Client: The target is SdhE, an FAD assembly factor from Alphaproteobacteria: MIEENRLRRLKFRAWHRGTKEADLMVGGFFDAHAASFTEEQADLFEALLEEEDVDIMAWAIGVAPCPARYEGAMMDAMRKLDYVPIAK

The starting nanobody is: QVQLVESGGGLVRPGGSLRLSCAASGSISSLFSVGWYRQAPGKQRELVARIFPSGTALYADSVKGRFTISRDNAKNAVYLQMNSLKPEDTAVYYCNALRTRRGLQEYWGQGTQVTVSS

Co-folded model of the target and the binder:
């Protein structure tokens, strides 16, 4: 069970990446999946937030393999890209 | 449904340049990203370059510094400027677009041949 204050901070960081597409991908993923995070997934997501947005996007769209630490159910879900909001 | 039409392929000598164009039937500003892939005979299709709405671009290591992806919203097109072409760049080049409306939607063009040969 993830503390509400931690989730609020993660949400803020996920949505303030500095580009629209990174906000939508990282923030959109957080909004769609954070309610179901285990503690381990919250830790992994927090680590992911420290990576460069260009790299995160490349991993999520499948054009580059991600570091082994991120492989798993969370990255599989991120690669579905079904959480990215409708553009315009 | 988004339709993508590639143009600008052809035969060029090593060291030459080509500019590929990808025209979309809908507004490219509504697309999550647009990119170029290539497939040489007997090989898997691979990413060449991809561009996002902010202008952020991804490149395969093999083309960094030689290829530049760009987009022009006014002309509703995405371009791939290919400089310093090598025989190993020979492939069919496909335009790819991602749209995120009620899930991920992926669109492919029919491809345009690029041949780099003496």
């Amino acid at each position: 069970m993830i503390e509400e204050n931690r989730l609020r901070r993660l949400k803020f960081r996920a949505w303030h990446r500095g580009t629209k597409e990174a906000d939508l991908m990282v923030g959109g993923f957080f909004d769609a999946h954070a309610a179901s995070f285990t503690e381990e997934q919250a830790d992994l997501f927090e680590a992911l937030l420290e990576e460069e947005d260009v790299d995160i996007m490349a991993w999520a769209i499948g054009v580059a393999p991600c570091p082994a630490r991120y492989e798993g159910a969370m990255m599989d879900a991120m690669r579905k890209l079904d959480y990215v909001p409708i553009a315009k | 449904q988004v339709q993508l039409v590639e143009s600008g392929g052809g035969l060029v000598r090593p060291g030459g340049s080509l500019r590929l164009s990808c025209a979309a039937s809908g507004s490219i500003s509504s697309l999550f990203s647009v990119g170029w892939y290539r497939q040489a005979p007997g090989k898997q299709r691979e990413l060449v370059a991809r561009i996002f709405p902010s202008g952020t671009a991804l490149y395969a290591d093999s083309v960094k510094g030689r290829f530049t992806i760009s987009r022009d919203n006014a002309k509703n097109a995405v371009y791939l400027q290919m400089n310093s072409l090598k025989p190993e760049d020979t492939a069919v080049y496909y335009c790819n677009a991602l749209r995120t409306r009620r899930g991920l939607q992926e669109y492919w063009g029919q491809g345009t041949q690029v041949t780099v040969s003496s």

What is the site like?

Consultant: It combines helices, bearing target Glu21, Val54, Met57 and Ile61, with loops that include target Val63 and Val84. Much of it is nonpolar. All structures and changes in binding discussed here are computed, and none is confirmed by measurement. Numbering is sequential along each chain, rather than by an antibody scheme.

Client: What happens with arginine in place of Ser30, in the binder's CDR1?

Consultant: Predicted affinity falls. Serine only grazes target Ala87, and the variant has no reliable pose, so the contacts offer no explanation.

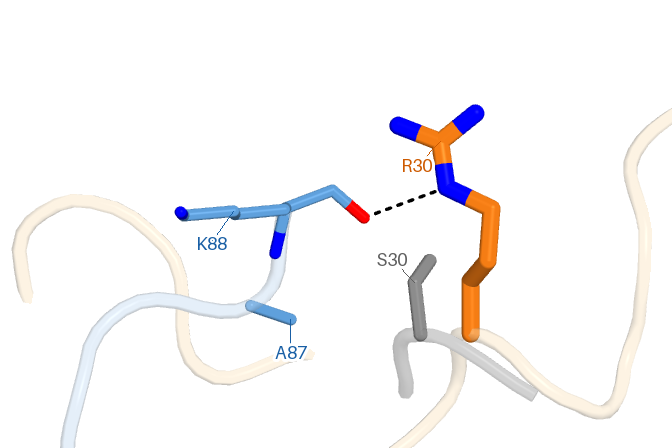
Arginine (orange) in place of binder Ser30 (gray), with target Ala87 and Lys88 in blue. Dashes in these pictures mark polar contacts in a single prediction; only those that persist from model to model count as bonds in the text.

Client: And phenylalanine in place of Leu31 and glycine in place of Ser33 in CDR1, with leucine in place of Thr100 in CDR3?

Consultant: Computed binding goes down. Of the old residues, only Thr100 has a steady contact, with target Val84. The new pose is uncertain, and no single swap can be blamed.

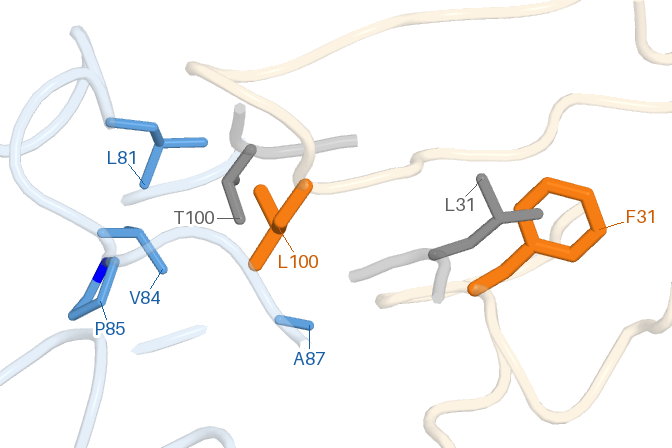
Leucine and phenylalanine at binder positions 100 and 31, with target Leu81 and Val84.

Client: What about glycine in place of Arg101, in CDR3?

Consultant: That is a far better predicted binder, and becomes the running best. Arginine rests on target Ile86, whereas glycine makes a backbone-to-backbone hydrogen bond with target Val84. Its flexibility may let the loop settle closer, apparently outweighing the lost hydrogen bond from binder Thr56 to target Glu21.

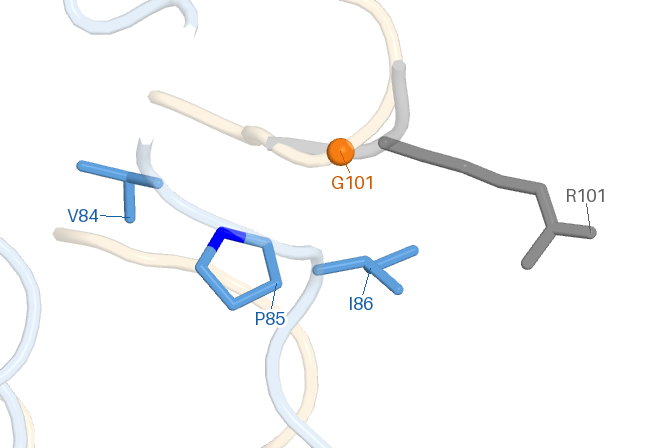
Glycine in place of binder Arg101, with target Val84, Pro85 and Ile86.

Client: Tryptophan in place of Leu58, in CDR2?

Consultant: Predicted affinity falls. The ring keeps leucine's contacts with target Val54 and Ala58 and adds target Ala64, but binder Gly101 loses its backbone bond. Extra packing may not repay that loss.

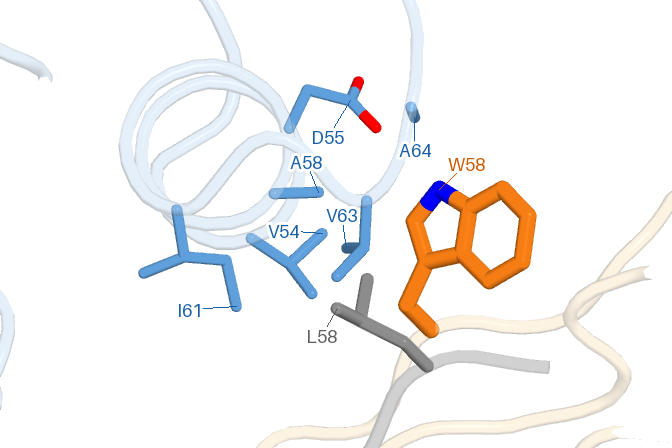
Tryptophan in place of binder Leu58, with target Val54, Ala58 and Ala64.

Client: Suppose we put glutamine in place of Ser29 in CDR1, with methionine in place of Leu98 and arginine in place of Gly101 in CDR3?

Consultant: Computed binding goes down sharply. Glutamine has no steady contact, methionine loses leucine's hold on target Ile61, and arginine trades the backbone bond for packing on target Ile86. Binder Ser54 also loses its backbone bond to target Glu21. Any of these could contribute.

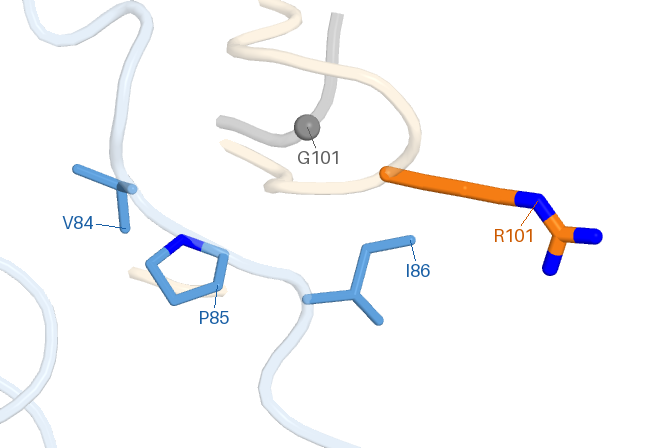
Arginine in place of binder Gly101, with target Val84 and Ile86.

Client: How does leucine in place of Thr100 fare alone?

Consultant: It is a much poorer predicted binder. Leucine keeps target Val84 and reaches target Leu81, but lacks the hydroxyl that bonds to the backbone of target Pro85. Binder Gly101's bond disappears too, suggesting that threonine helps position this loop.

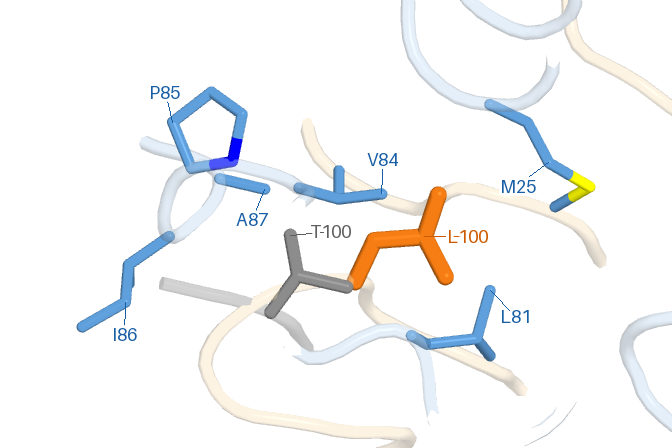
Leucine in place of binder Thr100, with target Leu81, Val84 and Pro85.

Client: Asparagine in place of Ser29, aspartate in place of Leu58 and, in CDR3, glutamate in place of Arg99?

Consultant: Predicted affinity falls steeply, and no dependable pose emerges. Ser29 and Arg99 only skim the target, while Leu58 lies against target Val54 and Ala58. A charge may suit that nonpolar patch badly, though that swap isn't isolated.

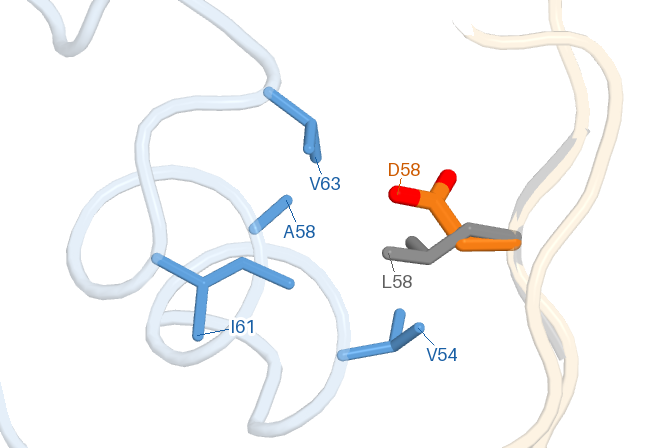
Aspartate in place of binder Leu58, overlaid on the earlier pose, with target Val54 and Ala58.

Client: What of leucine in place of Phe52 and threonine in place of Pro53 in CDR2, plus leucine in place of Gly101?

Consultant: Computed binding goes far down, with the pose unresolved. Phe52 covers target Glu21, Met57 and Ile61, Pro53 meets that same glutamate, and Gly101 bonds to target Val84, so several supports may go at once.

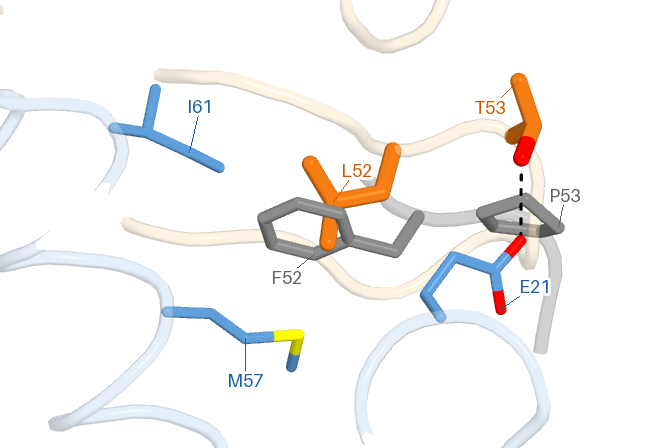
Leucine and threonine at binder positions 52 and 53, with target Glu21, Met57 and Ile61.

Client: Isoleucine in place of Phe32 in CDR1, tyrosine in place of Ser54 in CDR2, and serine in place of Gly101?

Consultant: This variant is a far poorer predicted binder. Position 32 leaves target Glu21 and Met25 for target Leu81 and Ile86. Tyrosine keeps the backbone bond to target Glu21 but loses the side-chain one, and binder Ser101 has no steady contact. The new packing seems a poor substitute.

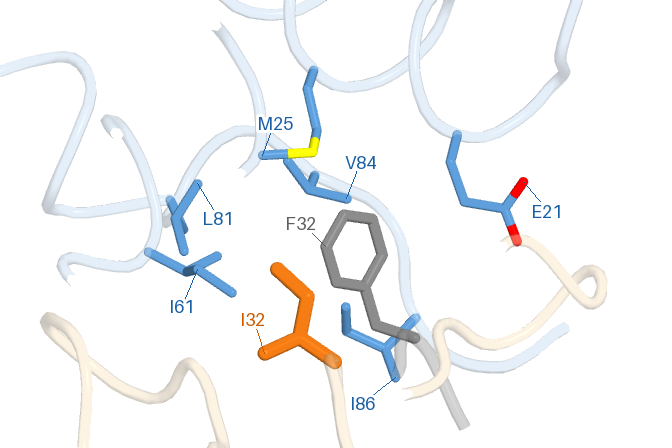
Isoleucine in place of binder Phe32, with target Glu21, Met25, Leu81 and Ile86.

Client: Within CDR3, leucine in place of Thr100, arginine in place of Gly101 and arginine in place of Gln105?

Consultant: Predicted affinity falls a long way. The hydrogen bonds to target Val84 and Pro85 both vanish, a plausible cause. Neither residue at binder position 105 engages the target steadily.

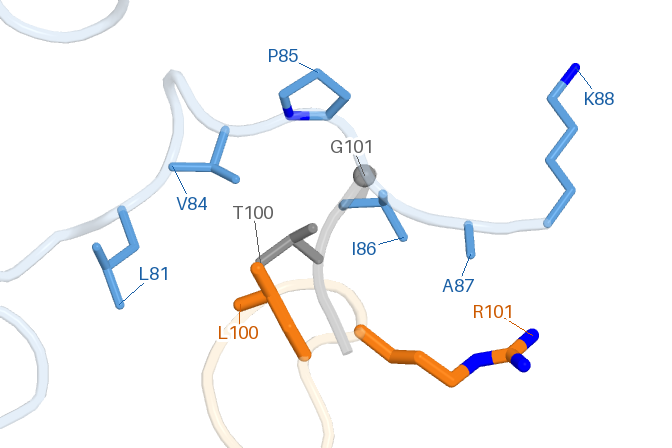
Leucine and arginine at binder positions 100 and 101, with target Val84, Pro85 and Ile86.

Client: And serine in place of Thr100?

Consultant: Computed binding goes down markedly. Serine bonds to the backbone of target Pro85 and Ala87 but loses threonine's packing on target Val84, and binder Phe52, Ser54 and Leu98 also lose contacts. A hydroxyl alone appears insufficient.

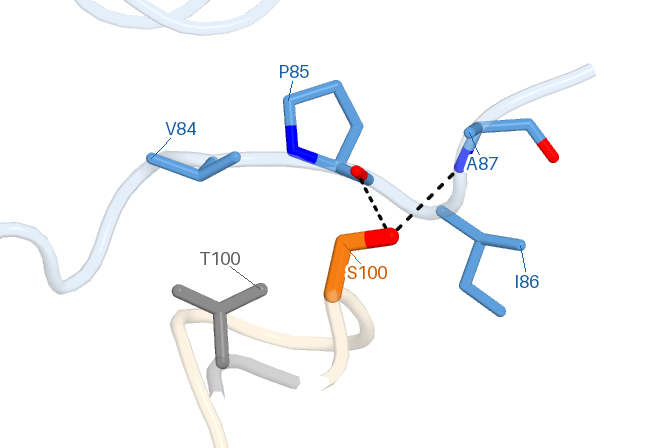
Serine in place of binder Thr100, with target Val84, Pro85 and Ala87.

Client: With Gly101 now present, what about phenylalanine in place of Leu31, glycine in place of Ser33 and leucine in place of Thr100?

Consultant: The result is a much poorer predicted binder, with no trustworthy pose. Losing threonine's bond to target Pro85 may contribute, but the CDR1 swaps could matter too.

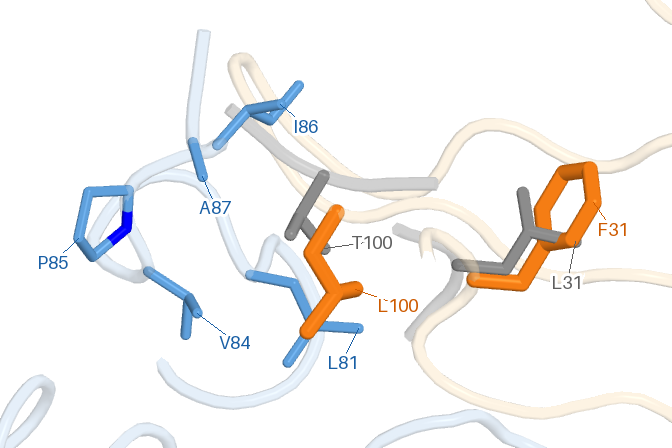
Leucine and phenylalanine at binder positions 100 and 31, with target Val84 and Pro85.

Client: Isoleucine in place of Thr56 in CDR2, tryptophan in place of Leu58 and leucine in place of Thr100?

Consultant: Predicted affinity rises, and all three join the running best. Isoleucine extends threonine's contact with target Val54 to target Thr19 and Met57. Tryptophan hydrogen-bonds to target Asp55, and leucine reaches target Leu81, although the bonds to target Val84 and Pro85 go. The latter two swaps each fare worse alone, so either isoleucine's nonpolar packing compensates or the swaps cooperate.

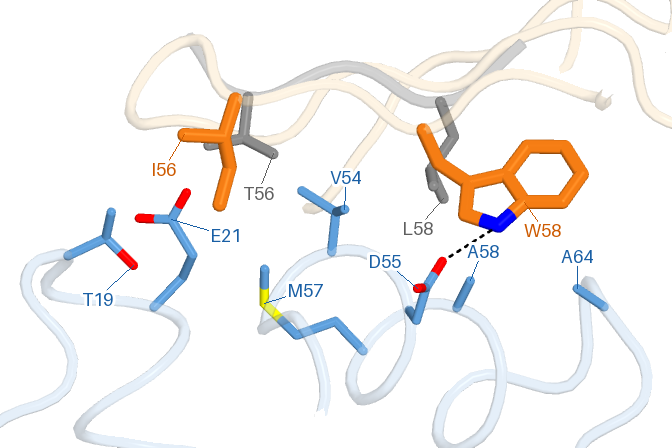
Tryptophan and isoleucine at binder positions 58 and 56, with target Thr19, Val54, Asp55 and Met57.

Client: Arginine in place of Ser30, alanine in place of Trp58 and isoleucine in place of Leu98?

Consultant: Computed binding goes up, making this the running best. Arginine merely brushes target Lys88, alanine retains only target Val54, and isoleucine touches target Val63 as well as Ile61. Its branching may fit that nonpolar patch better, but the credit can't be divided.

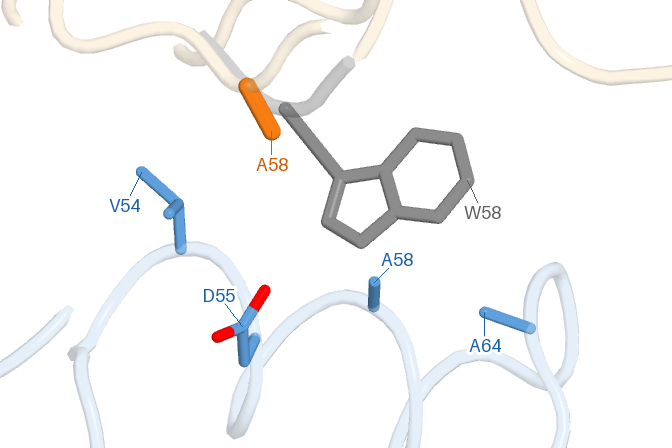
Alanine in place of binder Trp58, with target Val54 and Asp55.

Client: How about tyrosine in place of Phe52, tryptophan in place of Ala58 and leucine in place of Arg99?

Consultant: That gives a poorer predicted binder. Tyrosine keeps phenylalanine's partners, tryptophan regains the bond to target Asp55, and position 99 stays unengaged. Binder Ile98 loses target Val63 while framework Leu47 picks it up, so the contacts don't clearly explain the decline.

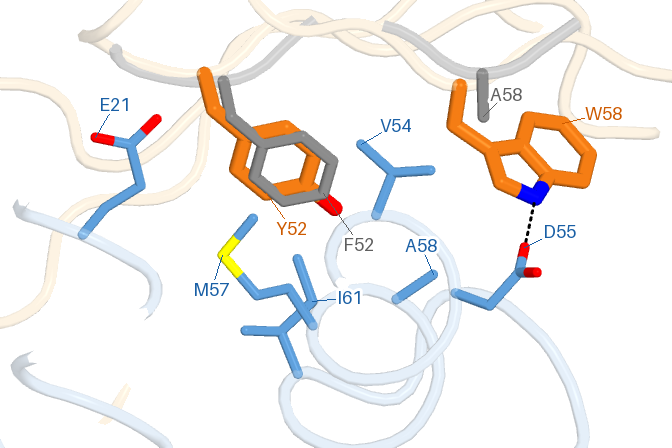
Tyrosine and tryptophan at binder positions 52 and 58, with target Glu21, Val54, Asp55 and Met57.

Client: Lysine in place of Arg30, tyrosine in place of Ser33 and valine in place of Ile56?

Consultant: Predicted affinity falls heavily, and the nanobody sits differently. Position 56 leaves target Thr19, Val54 and Met57 for target Leu81, tyrosine bonds to target Glu21, and lysine grazes target Val63. The bulky tyrosine may not fit the earlier arrangement.

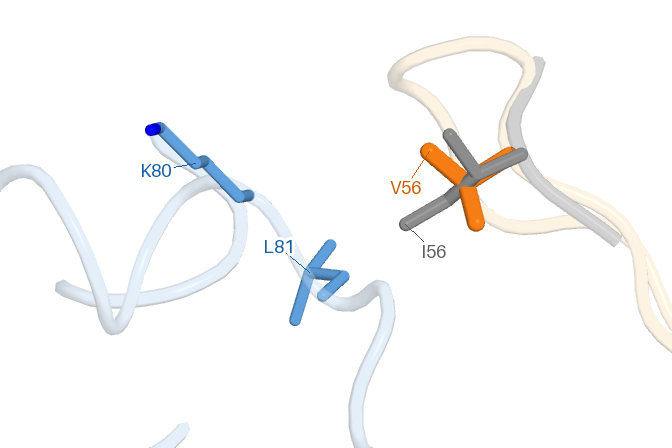
Valine in place of binder Ile56, with the old binder overlaid on the new pose, beside target Lys80 and Leu81.

Client: Leucine in place of Phe32, glycine in place of Ser33 and, in CDR2, arginine in place of Ala57?

Consultant: Computed binding goes down greatly, leaving the pose uncertain. Ser33 and Ala57 have only glancing contacts, whereas Phe32 spans target Glu21, Met25, Met57 and Ile61. Losing its ring is a plausible but unproven cause.

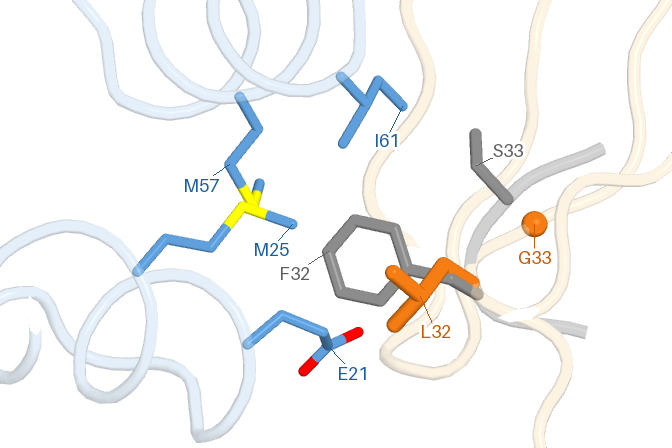
Leucine and glycine at binder positions 32 and 33, with target Glu21, Met25, Met57 and Ile61.

Client: Valine in place of Phe32, methionine in place of Phe52 and alanine in place of Ser54?

Consultant: It is a far poorer predicted binder and cannot be placed reliably. Both rings lying against the target's helices go, along with the hydroxyl bonded to target Glu21, which probably undermines the core of the interface.

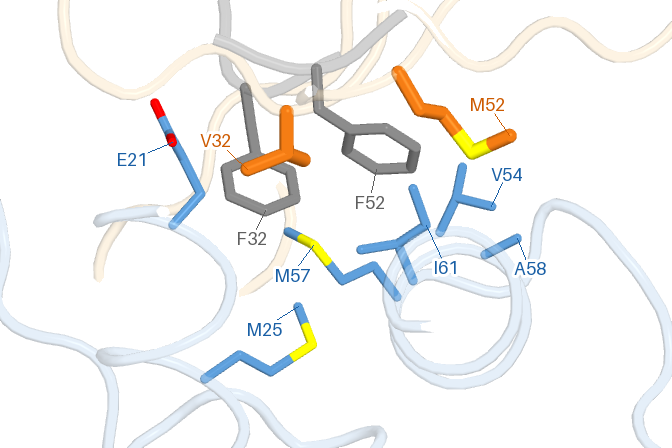
Methionine and valine at binder positions 52 and 32, with target Glu21, Met25, Val54 and Met57.

Client: Which design is best overall?

Consultant: The one carrying Arg30, Ile56, Ala58, Ile98, Leu100 and Gly101. It is a far better predicted binder than the start, with a confidently modelled interface: QVQLVESGGGLVRPGGSLRLSCAASGSISRLFSVGWYRQAPGKQRELVARIFPSGIAAYADSVKGRFTISRDNAKNAVYLQMNSLKPEDTAVYYCNAIRLGRGLQEYWGQGTQVTVSS

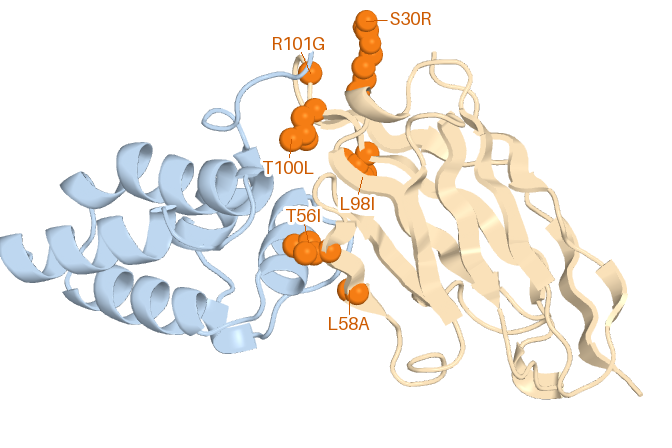
The final complex, with the target pale blue, the binder pale orange and side chains that differ from the start as orange spheres.

Client: So what does this target want from a binder?

Consultant: The predictions favor phenylalanines at binder positions 32 and 52 against the helices, with binder Pro53 packing on target Glu21 and binder Ser54 hydrogen-bonding to it. They also favor branched nonpolar side chains at 56, against target Thr19, Val54 and Met57, and at 98, against target Ile61 and Val63. All of that rests on contacts and combined swaps. Only glycine at 101 gives an isolated gain, although its backbone bond does not persist.

Binder positions 58 and 100 depend on context: alanine suffices at 58, and leucine at 100 features in a gain only alongside CDR2 swaps. The predictions argue against removing the aromatic rings or shrinking Thr100 to serine and, more tentatively, against a negative charge at 58 or replacing Ser33.